Serial Modification of a Nanobody Against a DUF3168 Domain-Containing Protein

The target was a DUF3168 domain-containing protein from Budvicia aquatica; the sequence used may be one domain of it. The binder was a nanobody of 112 residues. All structures and outcomes below were computed, and no laboratory measurement of affinity supports them. Both chains are numbered sequentially from the first residue shown.

Target sequence: MIELQVKAELEKLTGLEVYPLSRPDDINECIVYIPISDPAVETGFVRTGLVALRLQVDFYCIDYEEARAHDRAVWNAWKNITHGKIGAKSVQYVTRGGKIERRYSDASPSGIFCISRDFIIYHDEDSE

Starting nanobody: EVQLVESGGGLVQAGGSLRLSCVASGITLEDDNVAWYRQPPGNERDWVATIFKEFTHYADSVKGRFTVSRDNAKNTLYLQMNSLEPEDTATYYCWDDDYDIWGQGTLVTVSS

The predicted pose of the binder on its target:
Amino acid sequence: MIELQVKAELEKLTGLEVYPLSRPDDINECIVYIPISDPAVETGFVRTGLVALRLQVDFYCIDYEEARAHDRAVWNAWKNITHGKIGAKSVQYVTRGGKIERRYSDASPSGIFCISRDFIIYHDEDSE
Amino acid sequence: EVQLVESGGGLVQAGGSLRLSCVASGITLEDDNVAWYRQPPGNERDWVATIFKEFTHYADSVKGRFTVSRDNAKNTLYLQMNSLEPEDTATYYCWDDDYDIWGQGTLVTVSS
């Protein structure tokens, strides 16, 4: 599953724990990934065998500039992929979507910052 | 004129070290998102390391061996490369994300 390879890659790149769907209680600094859609990619008369995975990646940090640094580093790592890999999975390329920045005023003295970034990962369709 | 100029590349034996420099002119690197990339012969350009403010990130293949740093007084980005392997052979480029400009590259060849 490409999501598991993305999880492992994000962990290696940032040093943060990475979770699916939602941030666990008691964890102030982590990454959350949320699969949004994964339509098949077609070009004219020919199926490409590719899937366009839209993945929301949330960077939670106590330090706003650190969250920005993680977002930038992930994009730097993925922006030049052309017929490459994320972990063990083949990836044709990655595009970067928009972002939303938020601050949550909870128990942390400075609050918790979150940068939510969409990435679109074009990869080979998984087989059963 | 705005430009980035890499230097410090060359031929080195496996296990050796090199320090690459990227000098900026016409722009200031301080506080920019600045990175090193490399292009192995016949391959795509791969990300190596990023520095943004005090934060650094490294590709898994170079972690522990390479160190990116910045000297704001000299407006220069550095890449210290230790324990070089033949797989590190590439043209190395610096890139400033905030201005979307690339240097011309410096060739590093690591012989076995």

The target site was largely helical. One part, from Glu9 to Thr14, supplied Lys12 and Leu13. The other ran from Asp63 to Asn80 and mixed acidic residues (Glu65, Glu66), basic ones (Arg68, Arg72, Lys79) and small or polar ones (Ala69, Ala73, Asn76). Each trial changed the incumbent, the best design so far.

1. Trial 1 made the change F55S, which scored far below the incumbent. Phe55 of the binder, in CDR2, had packed against target Glu65, Glu66 and Ala69. With serine, the model found no reliable placement. Serine is small and polar, so a loss of packing surface probably contributed. The starting design remained the incumbent.

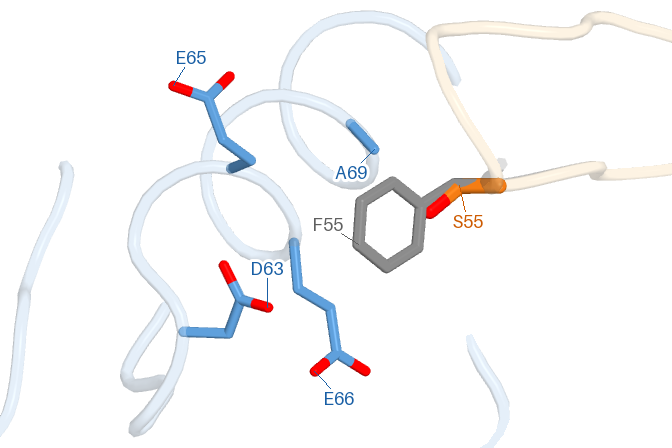
F55S, with the old side chain in gray, the new one in orange and target residues, including Glu65, Glu66 and Ala69, in blue. Here and below, any dashes link polar atoms that lie close in one sampled model; the description keeps to bonds found in a majority of the models.

2. Trial 2 combined F55L/D98R and was strongly disfavored by the calculation. Phe55 had covered Glu65, Glu66 and Ala69, while Asp98 in CDR3 had formed a salt bridge with target Arg72. The new complex could not be placed reliably. Arginine at 98 would put like charge near Arg72, a likely problem, but the two changes were not separated. The incumbent stayed.

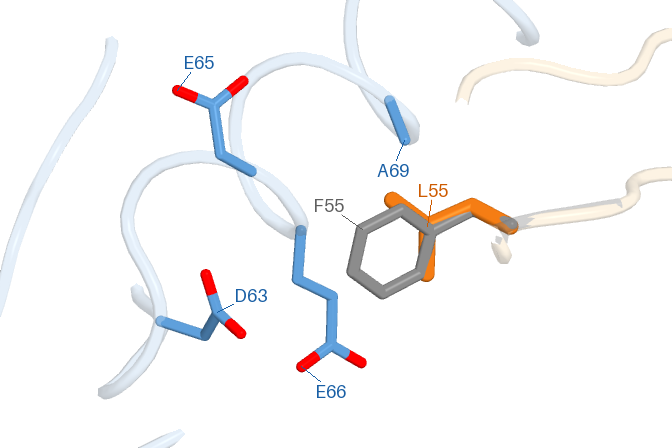
F55L laid onto the earlier pose, near target Glu65, Glu66 and Ala69.

3. Trial 3 tested F52N, and computed binding went down sharply. Phe52, in CDR2, had lain against target Arg68, Ala69 and Arg72. Asparagine is smaller and not aromatic, which may explain why no dependable pose emerged. The incumbent was retained.

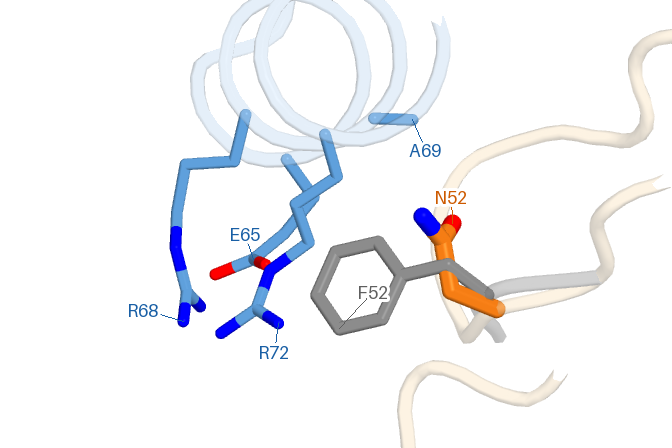
F52N laid onto the earlier pose, near target Arg68, Ala69 and Arg72.

4. Trial 4 joined F52Y/D97E and scored level with the incumbent, which was therefore kept. Tyr52 gained hydrogen bonds to target Glu65 and Arg68 and still packed on Ala69 and Arg72. Glu97, however, lost the salt bridge that Asp97 had made with Arg72, and the hydrogen bonds of binder Asn33 and Tyr37 to Asn76 also disappeared. Gains and losses may have offset each other.

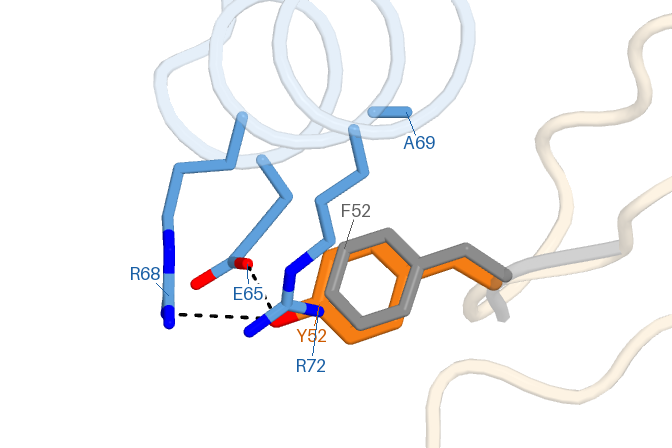
F52Y beside target Glu65, Arg68, Ala69 and Arg72.

5. Trial 5 paired K53R/H57F and was much less likely to bind, by the model. Lys53 had only grazed target Glu65, whereas His57 had packed on Ala69, His70 and Ala73 and hydrogen-bonded to His70. Phenylalanine cannot make that hydrogen bond, a possible cause, though the pair leaves the blame undivided. No trustworthy pose was returned, and the incumbent stood.

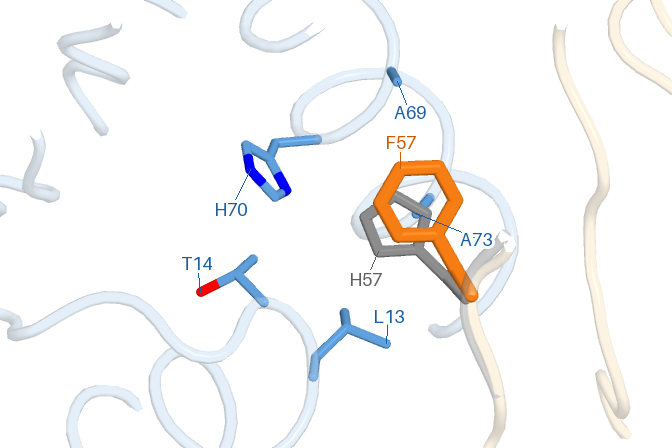
H57F laid onto the earlier pose, near target Leu13, Ala69, His70 and Ala73.

6. Trial 6 introduced N33H/T50P, a pair far inferior by the score. Asn33, in CDR1, had packed on target Arg72 and hydrogen-bonded to Asn76; Thr50, in CDR2, had also hydrogen-bonded to Asn76. Proline has no side-chain group for such a bond, but the result alone could not show which change did the harm. The placement was unreliable, and the incumbent was unchanged.

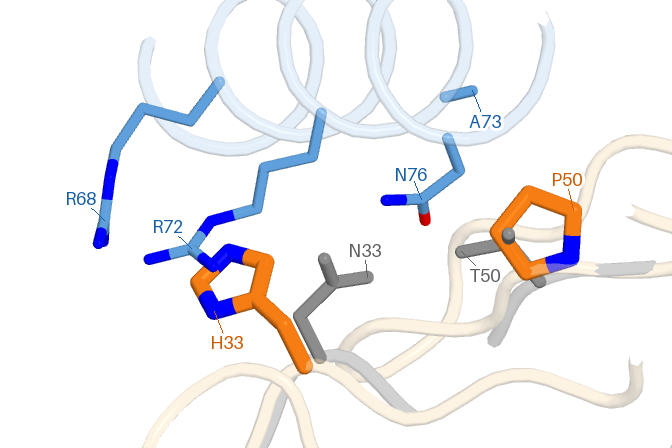
N33H and T50P laid onto the earlier pose, near target Arg72, Ala73 and Asn76.

7. Trial 7 isolated N33H, which again scored far below the incumbent. Histidine in place of Asn33 was thus enough to cost the model its confident placement beside target Arg72 and Asn76. Its larger ring may have fitted poorly there. The effect of T50P remained unknown, and the incumbent was kept.

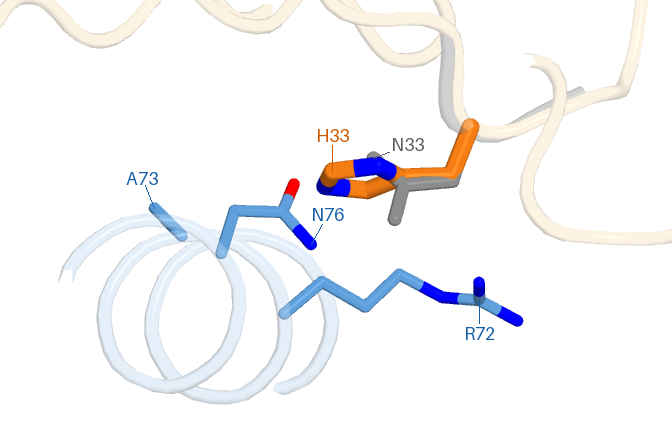
N33H laid onto the earlier pose, near target Arg72, Ala73 and Asn76.

8. Trial 8 made the single change H57Y, and it was favored by the calculation. Tyr57 kept the packing on target Ala69, His70 and Ala73 and the hydrogen bond to His70. It added packing on Leu13 and a hydrogen bond to the backbone of His70. A larger aromatic ring with a hydroxyl group plausibly suits this partly greasy, partly polar patch. H57Y was carried forward in the new incumbent.

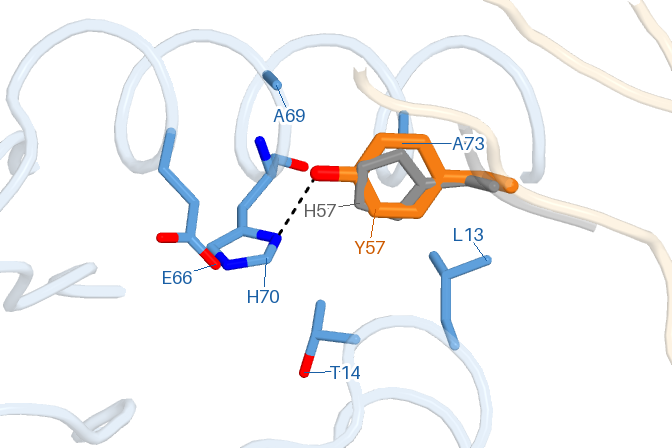
H57Y beside target Leu13, Ala69, His70 and Ala73.

9. Trial 9 placed arginine at position 52 through F52R, and predicted binding dropped steeply. Phe52 had packed on target Arg68, Ala69 and Arg72. A positive side chain beside two arginines would probably be repelled, and no usable pose was obtained. The incumbent, with Phe52 and Tyr57, was retained.

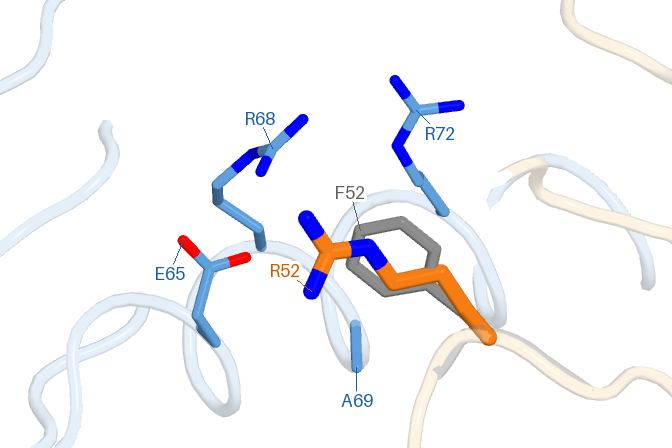
F52R laid onto the earlier pose, near target Arg68, Ala69 and Arg72.

10. Trial 10 combined F52Y/W95F and was superior by the score. Tyr52 kept the contacts of Phe52 with target Arg68, Ala69 and Arg72 and added hydrogen bonds to Glu65 and Arg68. Phe95, in CDR3, still packed on Lys79, as Trp95 had. Binder Tyr37 also gained packing on Asn76, and Asp97 a hydrogen bond to it. The new polar contacts may have helped, but the share of each change is unknown. Both were carried forward.

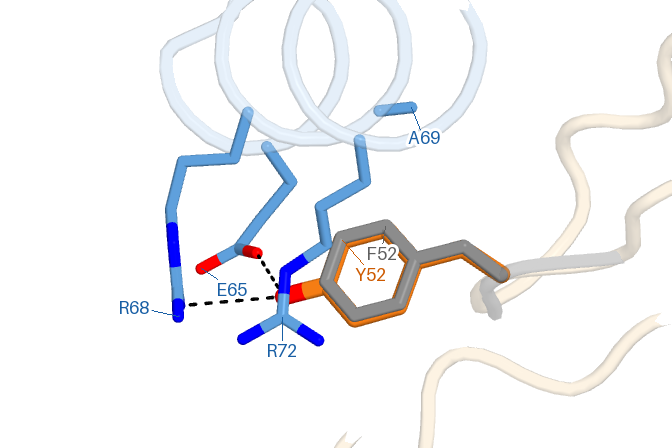
F52Y beside target Glu65, Arg68, Ala69 and Arg72.

11. Trial 11 tried Y57I/D98R, which the model rated far less likely to bind. Tyr57 had contacted Leu13, Ala69, His70 and Ala73 of the target, with hydrogen bonds at His70; isoleucine cannot form those side-chain bonds. Arg98 would also replace an acid that had paired with Arg72. Either loss could matter, and no firm pose was available to separate them. The incumbent stayed.

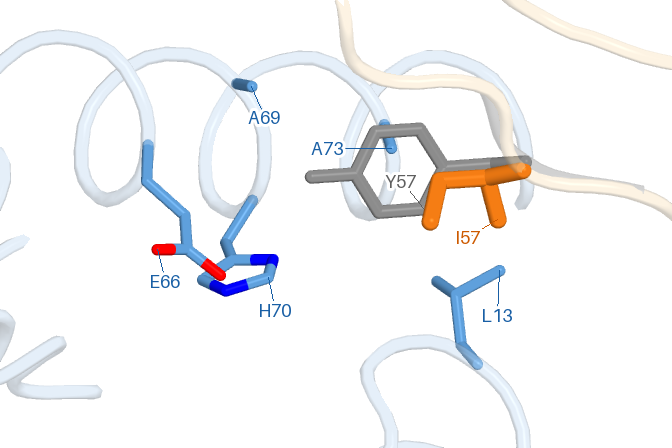
Y57I laid onto the earlier pose, near target Leu13, Ala69, His70 and Ala73.

12. Trial 12 made Y52F/Y57D and scored below the incumbent. The binder settled in a different pose: Phe52 now packed on target Trp75, Lys79 and Thr95, and Asp57 formed a salt bridge with Arg54. The former contacts of both tyrosines, including those at His70, were gone. The new salt bridge evidently did not make up for the move in the calculation. The incumbent was kept.

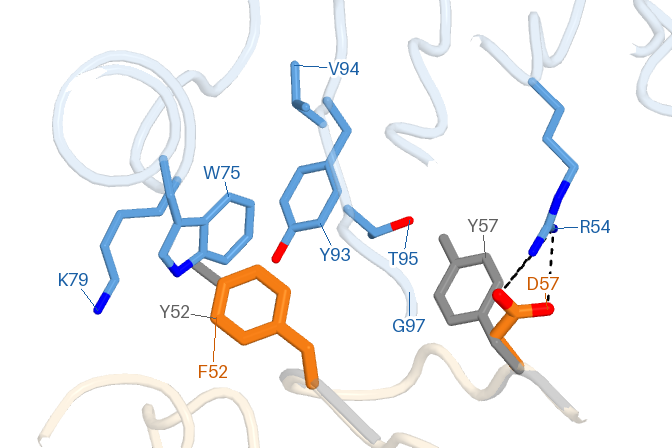
Y52F and Y57D in the new pose, with the old binder laid on, near target Arg54, Trp75, Lys79 and Thr95.

13. Trial 13 changed only F95I, and the result was heavily disfavored by the calculation. Phe95 had packed on target Lys79, whereas Ile95 made no lasting contact. Asp97 gained a salt bridge with Lys79, but Tyr37 lost its packing on Asn76. The flat aromatic ring probably covered Lys79 better than the branched chain. The incumbent remained.

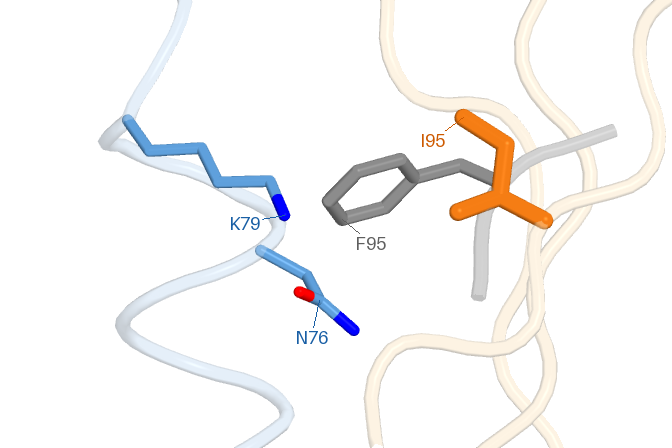
F95I near target Asn76 and Lys79.

14. Trial 14 tested E54G and left the score essentially unchanged. Glu54 of the binder had sat near target Asp63, a pairing of like charges; Gly54 removed it and touched nothing steadily. Asp97 also lost its hydrogen bond to Asn76, which may have cancelled any relief. The incumbent was not replaced.

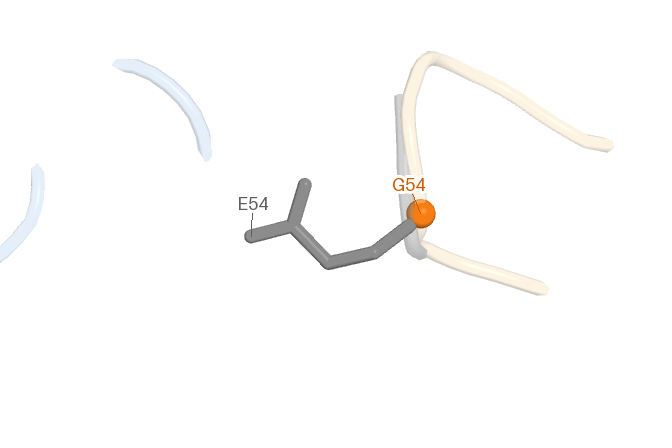
E54G, with no target residue close enough to be drawn.

15. Trial 15 joined Y52N/Y57D and fell far below the incumbent. Tyr52 had packed on target Arg68, Ala69 and Arg72, and Tyr57 on Leu13, Ala69, His70 and Ala73. Both replacements are smaller and lack a ring, so much of the packing was probably lost, though the model settled on no clear pose. The incumbent stood.

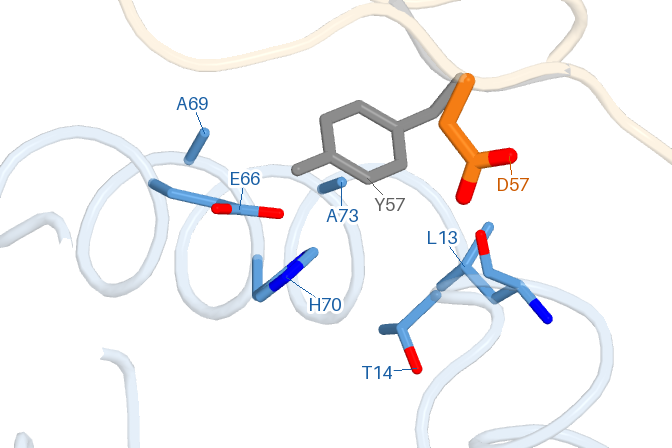
Y57D laid onto the earlier pose, near target Leu13, Ala69, His70 and Ala73.

16. Trial 16 introduced N33E/Y58V, and computed binding went down by a wide margin. Asn33 had contacted target Arg72 and Asn76, while Tyr58 had made only slight contact with Leu13. Opposite charge near Arg72 might have been expected to help, so the contacts do not explain the failure. No reliable pose was found, and the incumbent stayed.

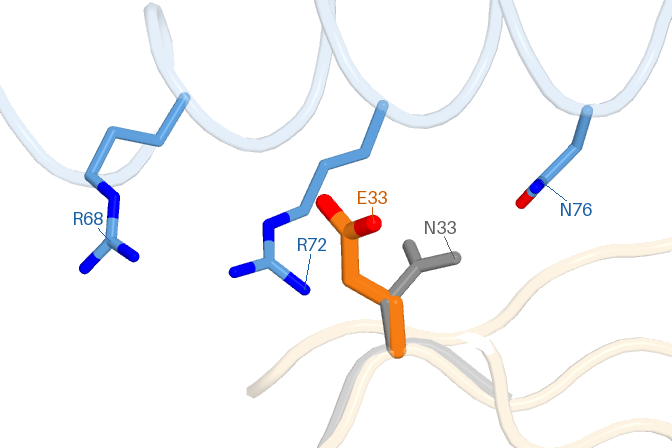
N33E laid onto the earlier pose, near target Arg68, Arg72 and Asn76.

17. Trial 17 combined N33G/E54G and scored above the incumbent. Gly33 gave up the hydrogen bond to target Asn76 and most of the contact with Arg72, while Gly54 removed the like charge near Asp63. Asp97 exchanged its hydrogen bond to Asn76 for a salt bridge with Arg72. Since E54G alone had changed little, N33G or the combination probably mattered, perhaps by making room. Both changes were carried forward.

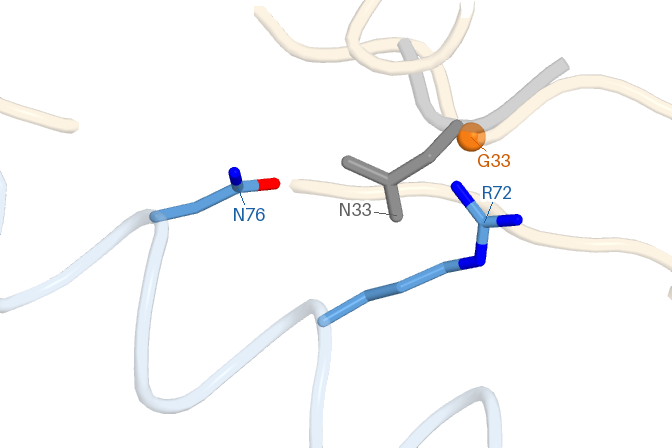
N33G near target Arg72 and Asn76.

18. Trial 18 made G33T/F55H and was inferior by the score. Thr33 packed on and hydrogen-bonded to target Arg72, but Asp97 lost its salt bridge with that residue. His55 kept Glu66 and Ala69 but no longer packed on Glu65. These losses may have outweighed the gain, although the two changes were not tested apart. The incumbent was retained.

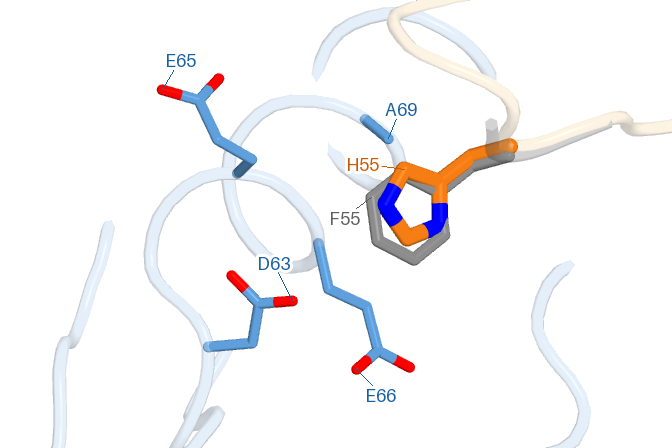
F55H near target Glu65, Glu66 and Ala69.

The best design overall was therefore that of trial 17, which carried N33G, F52Y, E54G, H57Y and W95F. The calculation placed it far above the starting nanobody.

Final nanobody: EVQLVESGGGLVQAGGSLRLSCVASGITLEDDGVAWYRQPPGNERDWVATIYKGFTYYADSVKGRFTVSRDNAKNTLYLQMNSLEPEDTATYYCFDDDYDIWGQGTLVTVSS

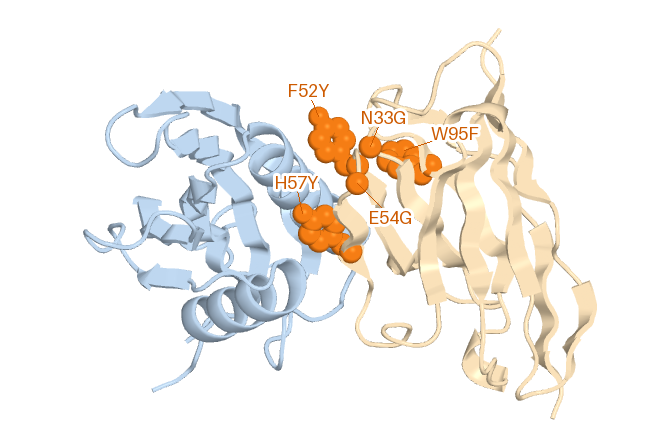
The whole final complex, with the target in pale blue, the binder in pale orange and the side chains that differ from the start as orange spheres.

For this target, the predictions favor a binder with aromatic side chains at the center of its contact surface. Position 57 is best served by tyrosine, which covers Leu13, Ala69, His70 and Ala73 and hydrogen-bonds at His70. At 52, an aromatic residue is needed, and tyrosine can also reach Glu65; asparagine and arginine failed there. Phenylalanine is preferred at 55, where serine alone was very harmful. An aromatic ring at 95 appears necessary over Lys79, since isoleucine failed alone. Acids at 97 and 98 suit Arg72, and arginine at 98 is best avoided, although it was tried only alongside other changes. Position 33 seems to want a small residue: histidine failed alone, and glycine appeared in the best design, though only together with E54G. Glutamate at 54 can be dispensed with. The roles of Thr50, Lys53 and Tyr58 remain open, because each was changed only in a failed pair.